# Shaping an antibody against a RelE/StbE toxin

A lone tryptophan sits on a strand of the target, a bacterial type II toxin-antitoxin mRNA interferase of the RelE/StbE family. The site around it spans strands, helices and loops.

Target: MVLFLTKTFQKNFQKLPKNIQTKVENSLRKIHLNPYTGKKLLGELEGEFSFRLGKYRIIYFIYREKNIWIETVRHRKDVYKKK

Starting antibody Fv: VH: QVQLQQSGPGLVKPSGTLSLTCAVSGASVSNFGFYSWVRQSPGRGLEWIGGIDIFGSTSYSPSLKSRVTMSVDQPKNQFSLHLTSVTAADTAVYYCARHQYDDSYWGQGTLVTVSS VL: DIQLTQSPSSLSVSVGDRVTITCRASQAIYNLLAWYQQKPGKAPKLLLYAASNLQSGVPSRFSGSGSGTDFTLTISSLQPEDFATYYCQHLASPFFFGGGTKVEIK

Co-folded model of the target and the binder:
Amino acid sequence: MVLFLTKTFQKNFQKLPKNIQTKVENSLRKIHLNPYTGKKLLGELEGEFSFRLGKYRIIYFIYREKNIWIETVRHRKDVYKKK
Amino acid sequence: QVQLQQSGPGLVKPSGTLSLTCAVSGASVSNFGFYSWVRQSPGRGLEWIGGIDIFGSTSYSPSLKSRVTMSVDQPKNQFSLHLTSVTAADTAVYYCARHQYDDSYWGQGTLVTVSS
Amino acid sequence: DIQLTQSPSSLSVSVGDRVTITCRASQAIYNLLAWYQQKPGKAPKLLLYAASNLQSGVPSRFSGSGSGTDFTLTISSLQPEDFATYYCQHLASPFFFGGGTKVEIK
């Protein structure tokens, strides 16, 4: 199963403090090893998930056990700024 | 700006190994994205060969899987294609590509001819 | 594996015509479909991603629609620079291409 990162993720990741960036990278390794480790979300797309990292959330989706798409990383308080 | 530069020989003998390298350059040299190879035989459509992510996970076209290997050299910011036991049917223009969800970047293409 | 059937294989059209190209997936792929334009001797150029999203720098006469299995690329008013071959590709591994549609001047 291959893992994809988006431009949106890249932009949000670059804004994070360096210590949080390291934790996000480790979280991506965990998601890669076990894609179903996050909390399943009710969303438009099949297999949308949230991985909790303290105050932050990594939003990703799994397409039919084939691909993992890392959509974004955001602070829990920034839900309304997802767009 | 991200740019992909291909290198490798354009002539390969039958039963030999086709080997191509794609160097990635530009301001966004990063450890993410999905790297792929695509080929196009003369006068034919695009054929996806395979892809590899930054963690080394691969996906290959079923018709080529037994003969294809891809790798990423993260320190050199390069990725490579090896196709073994080539025949005339493998004569094509080979492209490397780097895919993101909302963008893609392509190499210039390399014509590889398989001939005695 | 998910096959893409692209039709027609070729079109003979005039400048100003509305062009419609279809791509059908053998299984549902949500919106995981891209459209490419390719001119002779050049690498493919991404036109649309996620079925309907226009890539930066692509003219607004290009549009895409569909989700699931049936997808359409539309050129609302064909321009001289739009004579090319068009491919769909899905991103639901393996990342197969459609067979292509050659758009030629009538």

All structures and binding changes here come from computation, not experiment. Antibody residues are labelled VH or VL and numbered sequentially along each chain; unlabelled residues are the target's. Each mutant is compared with the parent, the best design so far.

## 1. VH 34, VL 29 and VL 32

The mutations are F to L at VH position 34, I to D at VL 29 and L to V at VL 32. The start has no reliable pose from which to read contacts. Predicted affinity is essentially unchanged, and the parent stays. VH L34 lies against V2 and F4, VL D29 hydrogen-bonds to Y63 and VL V32 meets W69, without evident benefit.

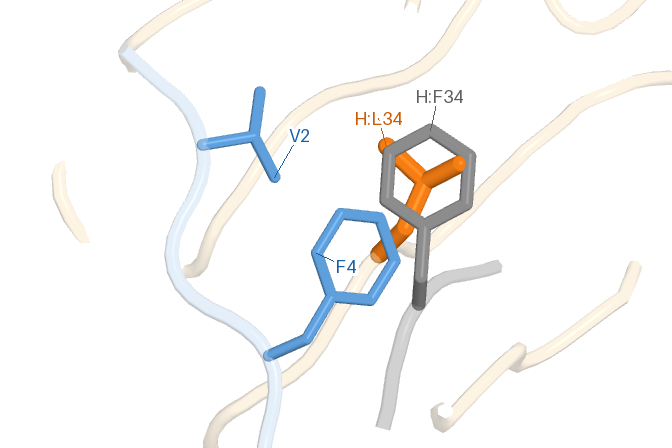
VH F34L near V2 and F4, with old side chains gray, new ones orange and target residues blue. Each close-up shows one of several predicted models, with close polar atoms joined by dashes; the description keeps to bonds found in a majority of the models.

## 2. VH 59, VL 30 and VL 92

The same uncertainly docked parent receives S to D at VH 59, Y to N at VL 30 and A to S at VL 92. Predicted affinity increases, and all three are kept. VL N30 hydrogen-bonds to Y63 and VL S92 to R64 and N67, while VH D59 grazes V2. Small polar groups may suit this polar edge, though credit cannot be divided.

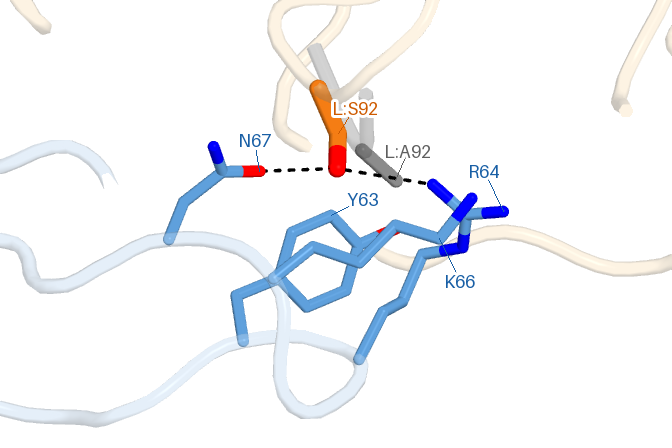
VL A92S with Y63, R64, K66 and N67.

## 3. VH 34, VH 100 and VL 32

This mutant combines F to W at VH 34, Q to D at VH 100 and L to F at VL 32. Beforehand, VH F34 contacts V2 and F4, VH Q100 skims L5, Q10 and their neighbours, and VL L32 meets F61, Y63 and W69.

The set is predicted to improve binding and becomes the parent. Both larger rings keep those partners, plausibly covering them better. VH D100 rests on L5 and hydrogen-bonds to Q10, and VH Y101 pairs with the L5 backbone, although contacts with L3 are lost.

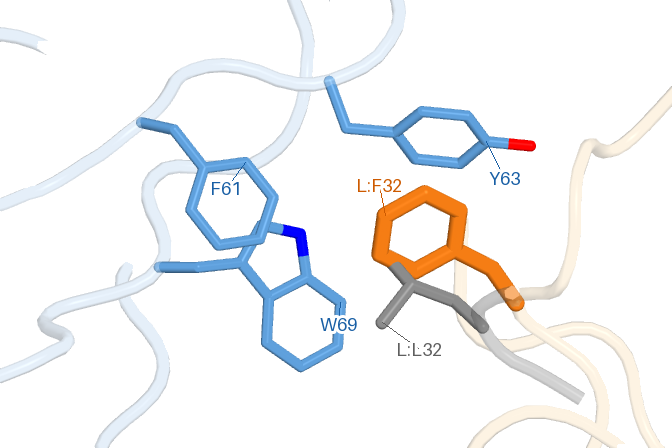
VL L32F beside F61, Y63 and W69.

## 4. VH 99

H to E at VH 99 replaces a residue that only brushes F4. The mutant is superior by the score and is carried forward. Glutamate touches F4 just as lightly, so contacts offer no explanation; its charge may complement this lysine-rich target.

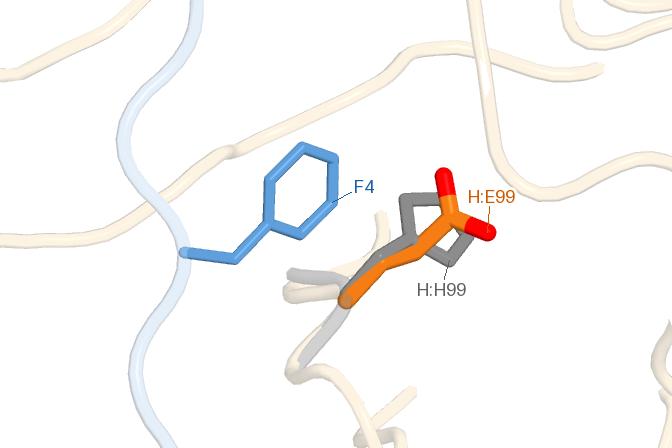
VH H99E near F4.

## 5. VH 55

F to N at VH 55 removes a ring lying against R29 and H32. Predicted affinity decreases, so the parent stands. Asparagine hardly reaches either, suggesting that their flat side chains favor a broad partner.

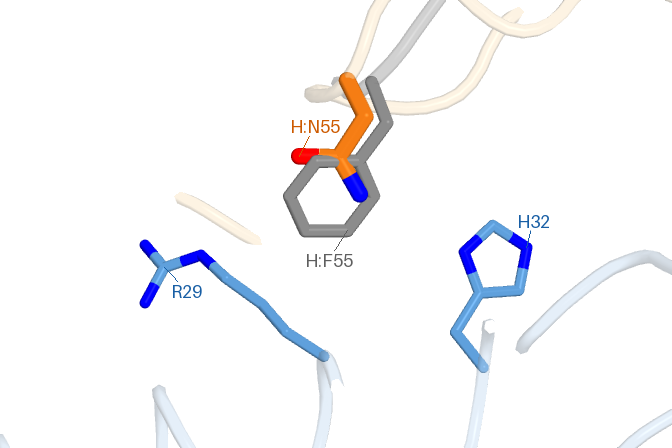
VH F55N with R29 and H32.

## 6. VL 55

Q to E at VL 55 alters a hydrogen-bond partner of K7. The mutation is predicted to impair binding and is dropped. A salt bridge to K7 forms, but VH V29 loses L5. Burying charge costs hydration, which the ion pair may not repay.

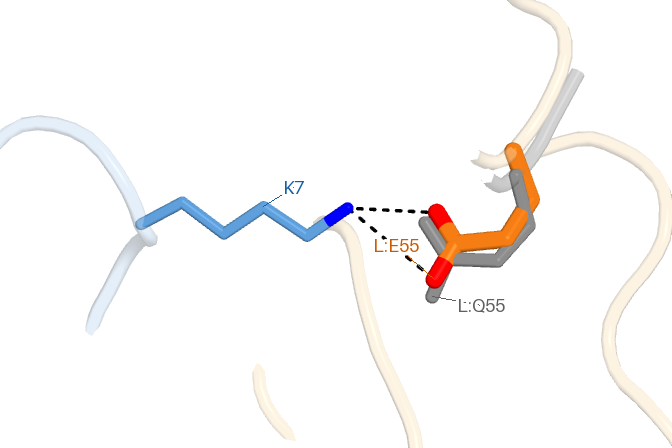
VL Q55E beside K7.

## 7. VL 29

I to T at VL 29 changes a residue whose backbone hydrogen-bonds to Y63. Predicted affinity holds about level, and isoleucine stays. Threonine keeps the bond, as expected for a main-chain contact.

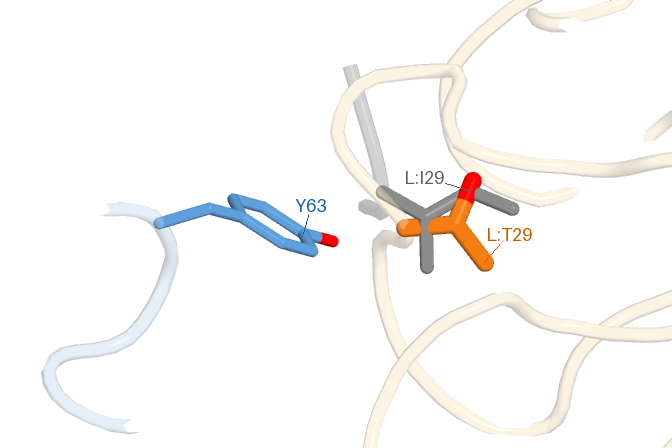
VL I29T near Y63.

## 8. VL 95

F to N at VL 95 removes a ring that contacts F4. Predicted affinity increases, making this the parent. Asparagine has no lasting target contact, but VH D59 gains a salt bridge to K66, and backbone bonding to N67 shifts from VL L91 to VL S93. Losing bulk may let the loops settle differently.

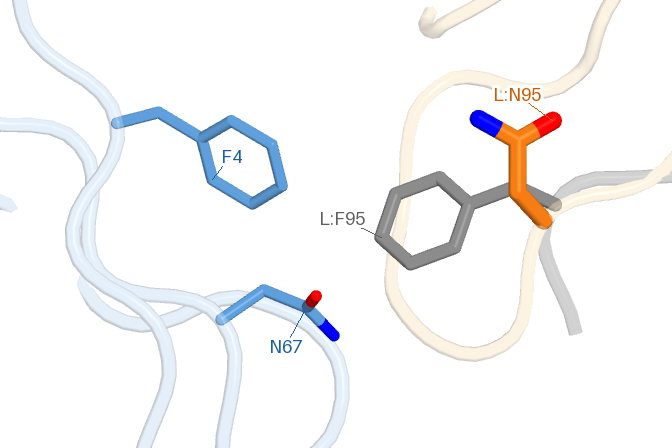
VL F95N with F4 and N67.

## 9. VH 99, 100 and 103

VH takes E to Q at position 99, D to Y at 100 and D to S at 103. In the parent, these respectively brush F4, engage L5 and Q10, and lean on K7.

Predicted affinity decreases sharply, and the mutant is discarded. VH Y100 spreads over L5, T6, K7 and Q10, but VH Q99 and VH S103 contribute little contact, and the K66 salt bridge disappears. Removing three negative charges near a basic target is a plausible collective cause.

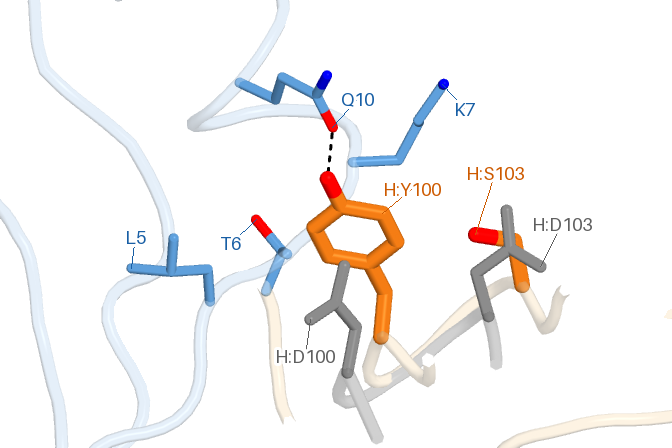
VH D100Y and D103S with L5, T6, K7 and Q10.

## 10. VH 34, VL 53 and VL 92

Here W to F at VH 34 joins N to K at VL 53 and S to L at VL 92. VH W34 covers V2 and F4, VL N53 has no steady partner, and VL S92 skims F4, Y63 and N67.

The combination is far inferior by the score and is not kept. VH F34 retains its partners and VL K53 finds none. VL L92 presses on Y63 and W69 while VL H90 loses Y63, so crowding may contribute, as may the smaller ring or added positive charge.

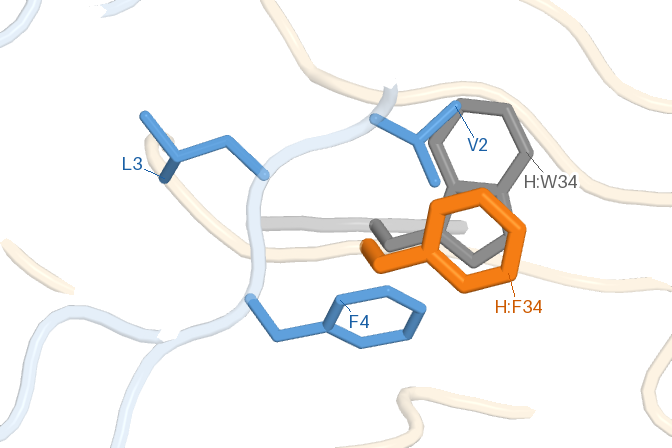
VH W34F beside V2, L3 and F4.

## 11. VH 34, VL 32 and VL 91

W to F at VH 34, over V2 and F4, now accompanies F to M at VL 32 and L to I at VL 91. VL F32 touches F61, Y63 and W69; VL L91 touches F4 and W69.

Together they are predicted to impair binding, leaving the parent in place. VH F34 and VL M32 keep their partners, but VL I91 misses F4 and the K66 salt bridge goes. Hydrophobicity alone seems insufficient without matching shape.

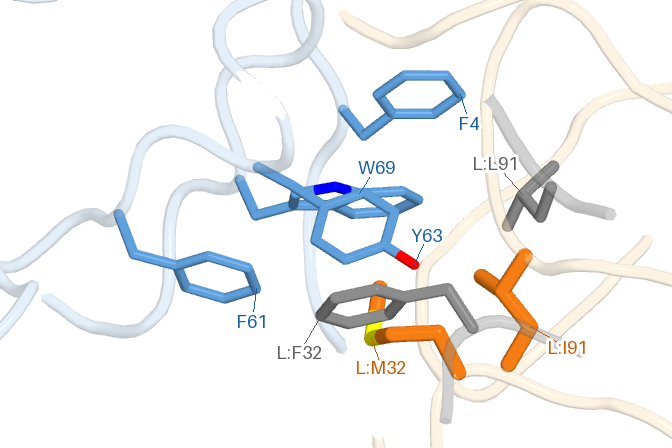
VL F32M and L91I with F4, F61, Y63 and W69.

## 12. VH 54

I to L at VH 54 swaps a residue with no persistent target contact. The score hardly moves, and the parent remains. Leucine also stays clear, which probably explains the tolerance.

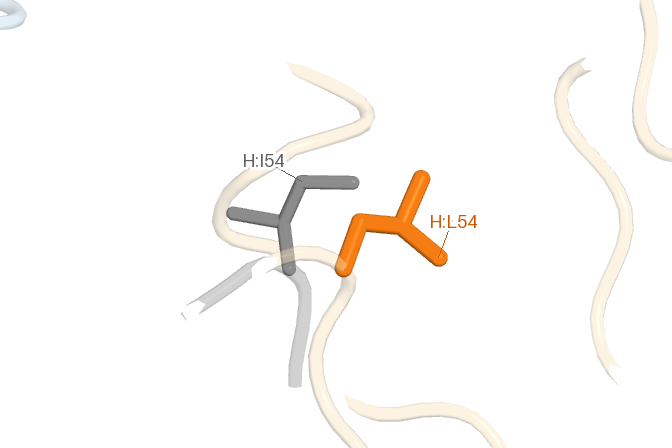
VH I54L, with no target residue close enough to draw.

## 13. VH 33

G to A at VH 33 adds a methyl group where glycine grazes L3 and L5. Predicted affinity decreases steeply, so glycine stays. The contacts look the same and do not explain this; the loop may need a backbone shape that favors glycine.

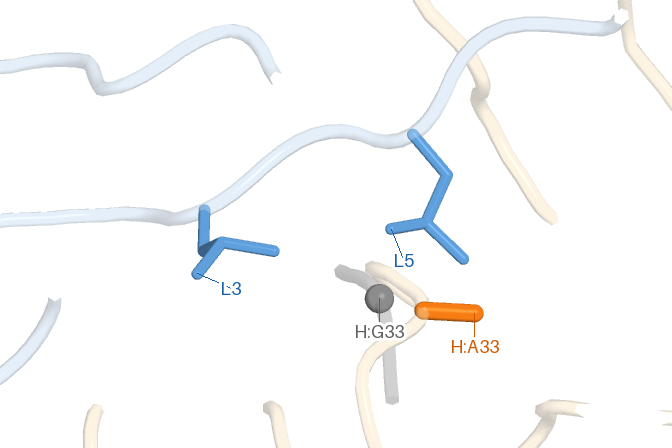
VH G33A near L3 and L5.

## 14. VH 55

F to V at VH 55 again replaces the ring against R29 and H32. This is predicted to impair binding greatly and is rejected. Valine keeps H32 but loses R29. Together with the asparagine result, this suggests that reach and a flat face matter here.

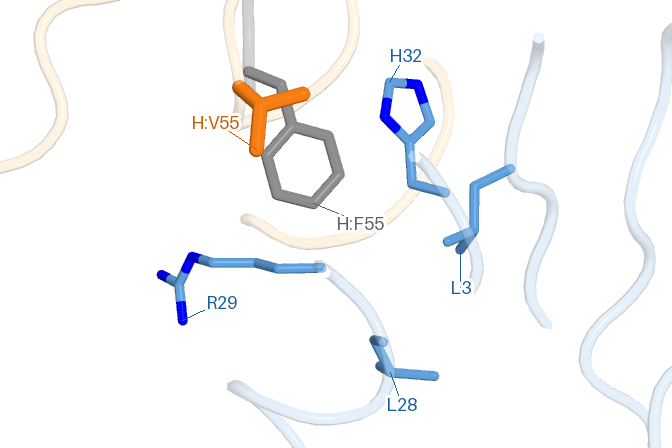
VH F55V with L3, L28, R29 and H32.

## 15. VH 28

S to N at VH 28 changes a residue that hydrogen-bonds to Q10 and touches Q14. Predicted affinity is little altered, and serine is retained. Asparagine keeps only Q14, so that hydrogen bond appears dispensable.

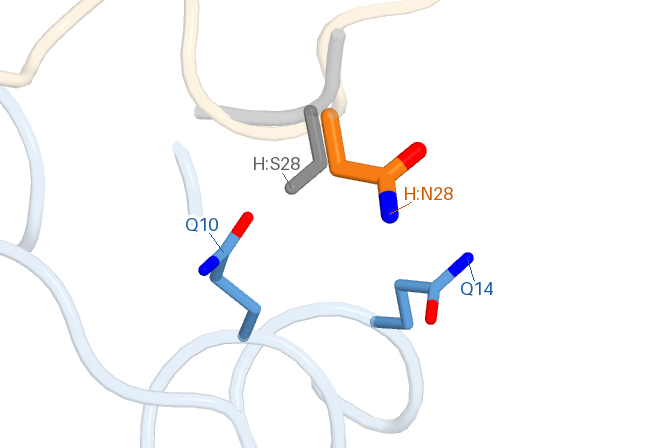
VH S28N beside Q10 and Q14.

## 16. VH 32, VH 59 and VL 32

The mutations are F to L at VH 32, D to A at VH 59 and F to L at VL 32. The original residues respectively lie along E25, L28 and R29, pair with K66, and cover F61, Y63 and W69.

By the score the mutant is far inferior, and it is set aside. VH L32 only skims the helix, VH A59 loses K66 and VL L32 loses F61. Any of these losses could contribute.

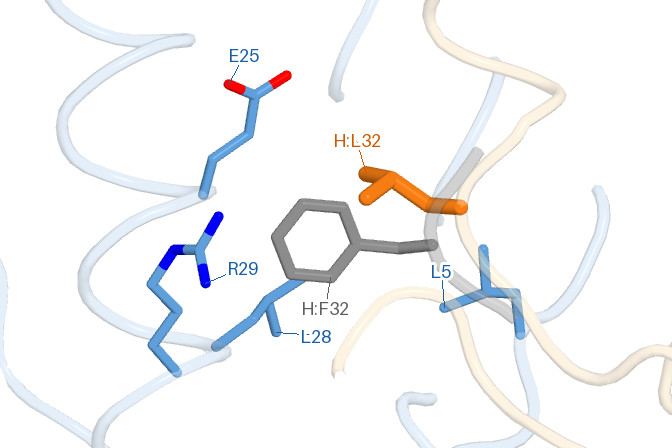
VH F32L with L5, E25, L28 and R29.

## 17. VH 57

S to D at VH 57 replaces a hydrogen-bond partner of H32. Predicted affinity stays much the same, as does the parent. Aspartate preserves the bond, and its charge brings no apparent advantage.

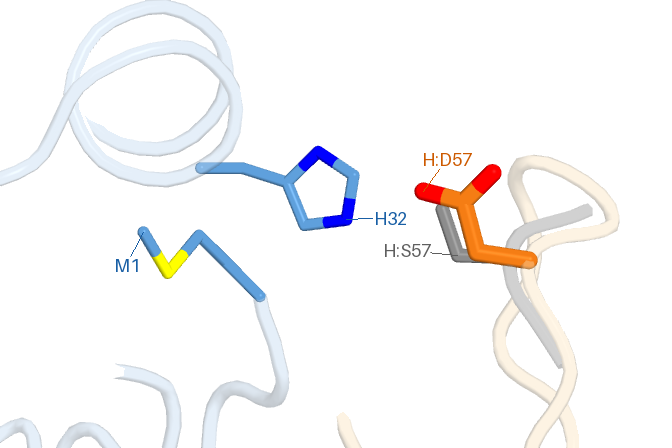
VH S57D near M1 and H32.

## What the predictions favor

The best design is mutant 8, with a confidently modelled interface and predicted binding far above the start's. It carries VH F34W, S59D, H99E and Q100D, and VL Y30N, L32F, A92S and F95N.

Final design: VH: QVQLQQSGPGLVKPSGTLSLTCAVSGASVSNFGWYSWVRQSPGRGLEWIGGIDIFGSTDYSPSLKSRVTMSVDQPKNQFSLHLTSVTAADTAVYYCAREDYDDSYWGQGTLVTVSS VL: DIQLTQSPSSLSVSVGDRVTITCRASQAINNFLAWYQQKPGKAPKLLLYAASNLQSGVPSRFSGSGSGTDFTLTISSLQPEDFATYYCQHLSSPNFFGGGTKVEIK

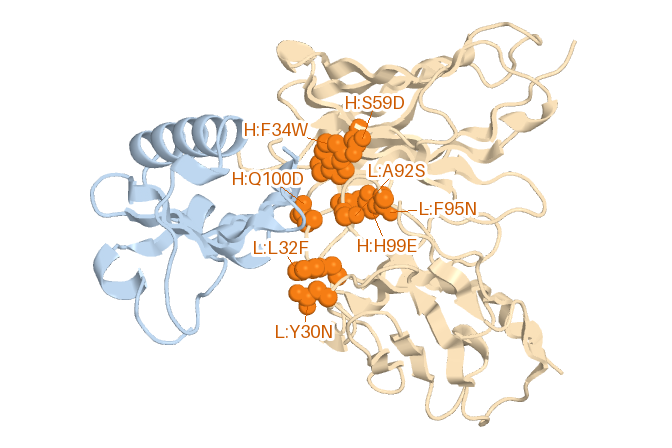
The final complex, with the target pale blue, the binder pale orange and changed side chains as orange spheres.

The predictions favor broad rings on the strands and helix: VH W34 over V2 and F4, VL F32 over F61, Y63 and W69, and VH F32 and VH F55 around R29. VL L91 lies against F4 and W69. Among these, only VH F55 is tested alone.

Polar contacts complete the interface, with VH D100 at Q10, VH D59 at K66, neutral VL Q55 at K7 and the VH Y101 backbone along L5. The models prefer an acidic VH loop at 99 to 103, glycine at VH 33 and asparagine over phenylalanine at VL 95. They argue against shrinking the key rings, adding bulk at VH 33, stripping that loop's acids, or assuming that every new salt bridge helps.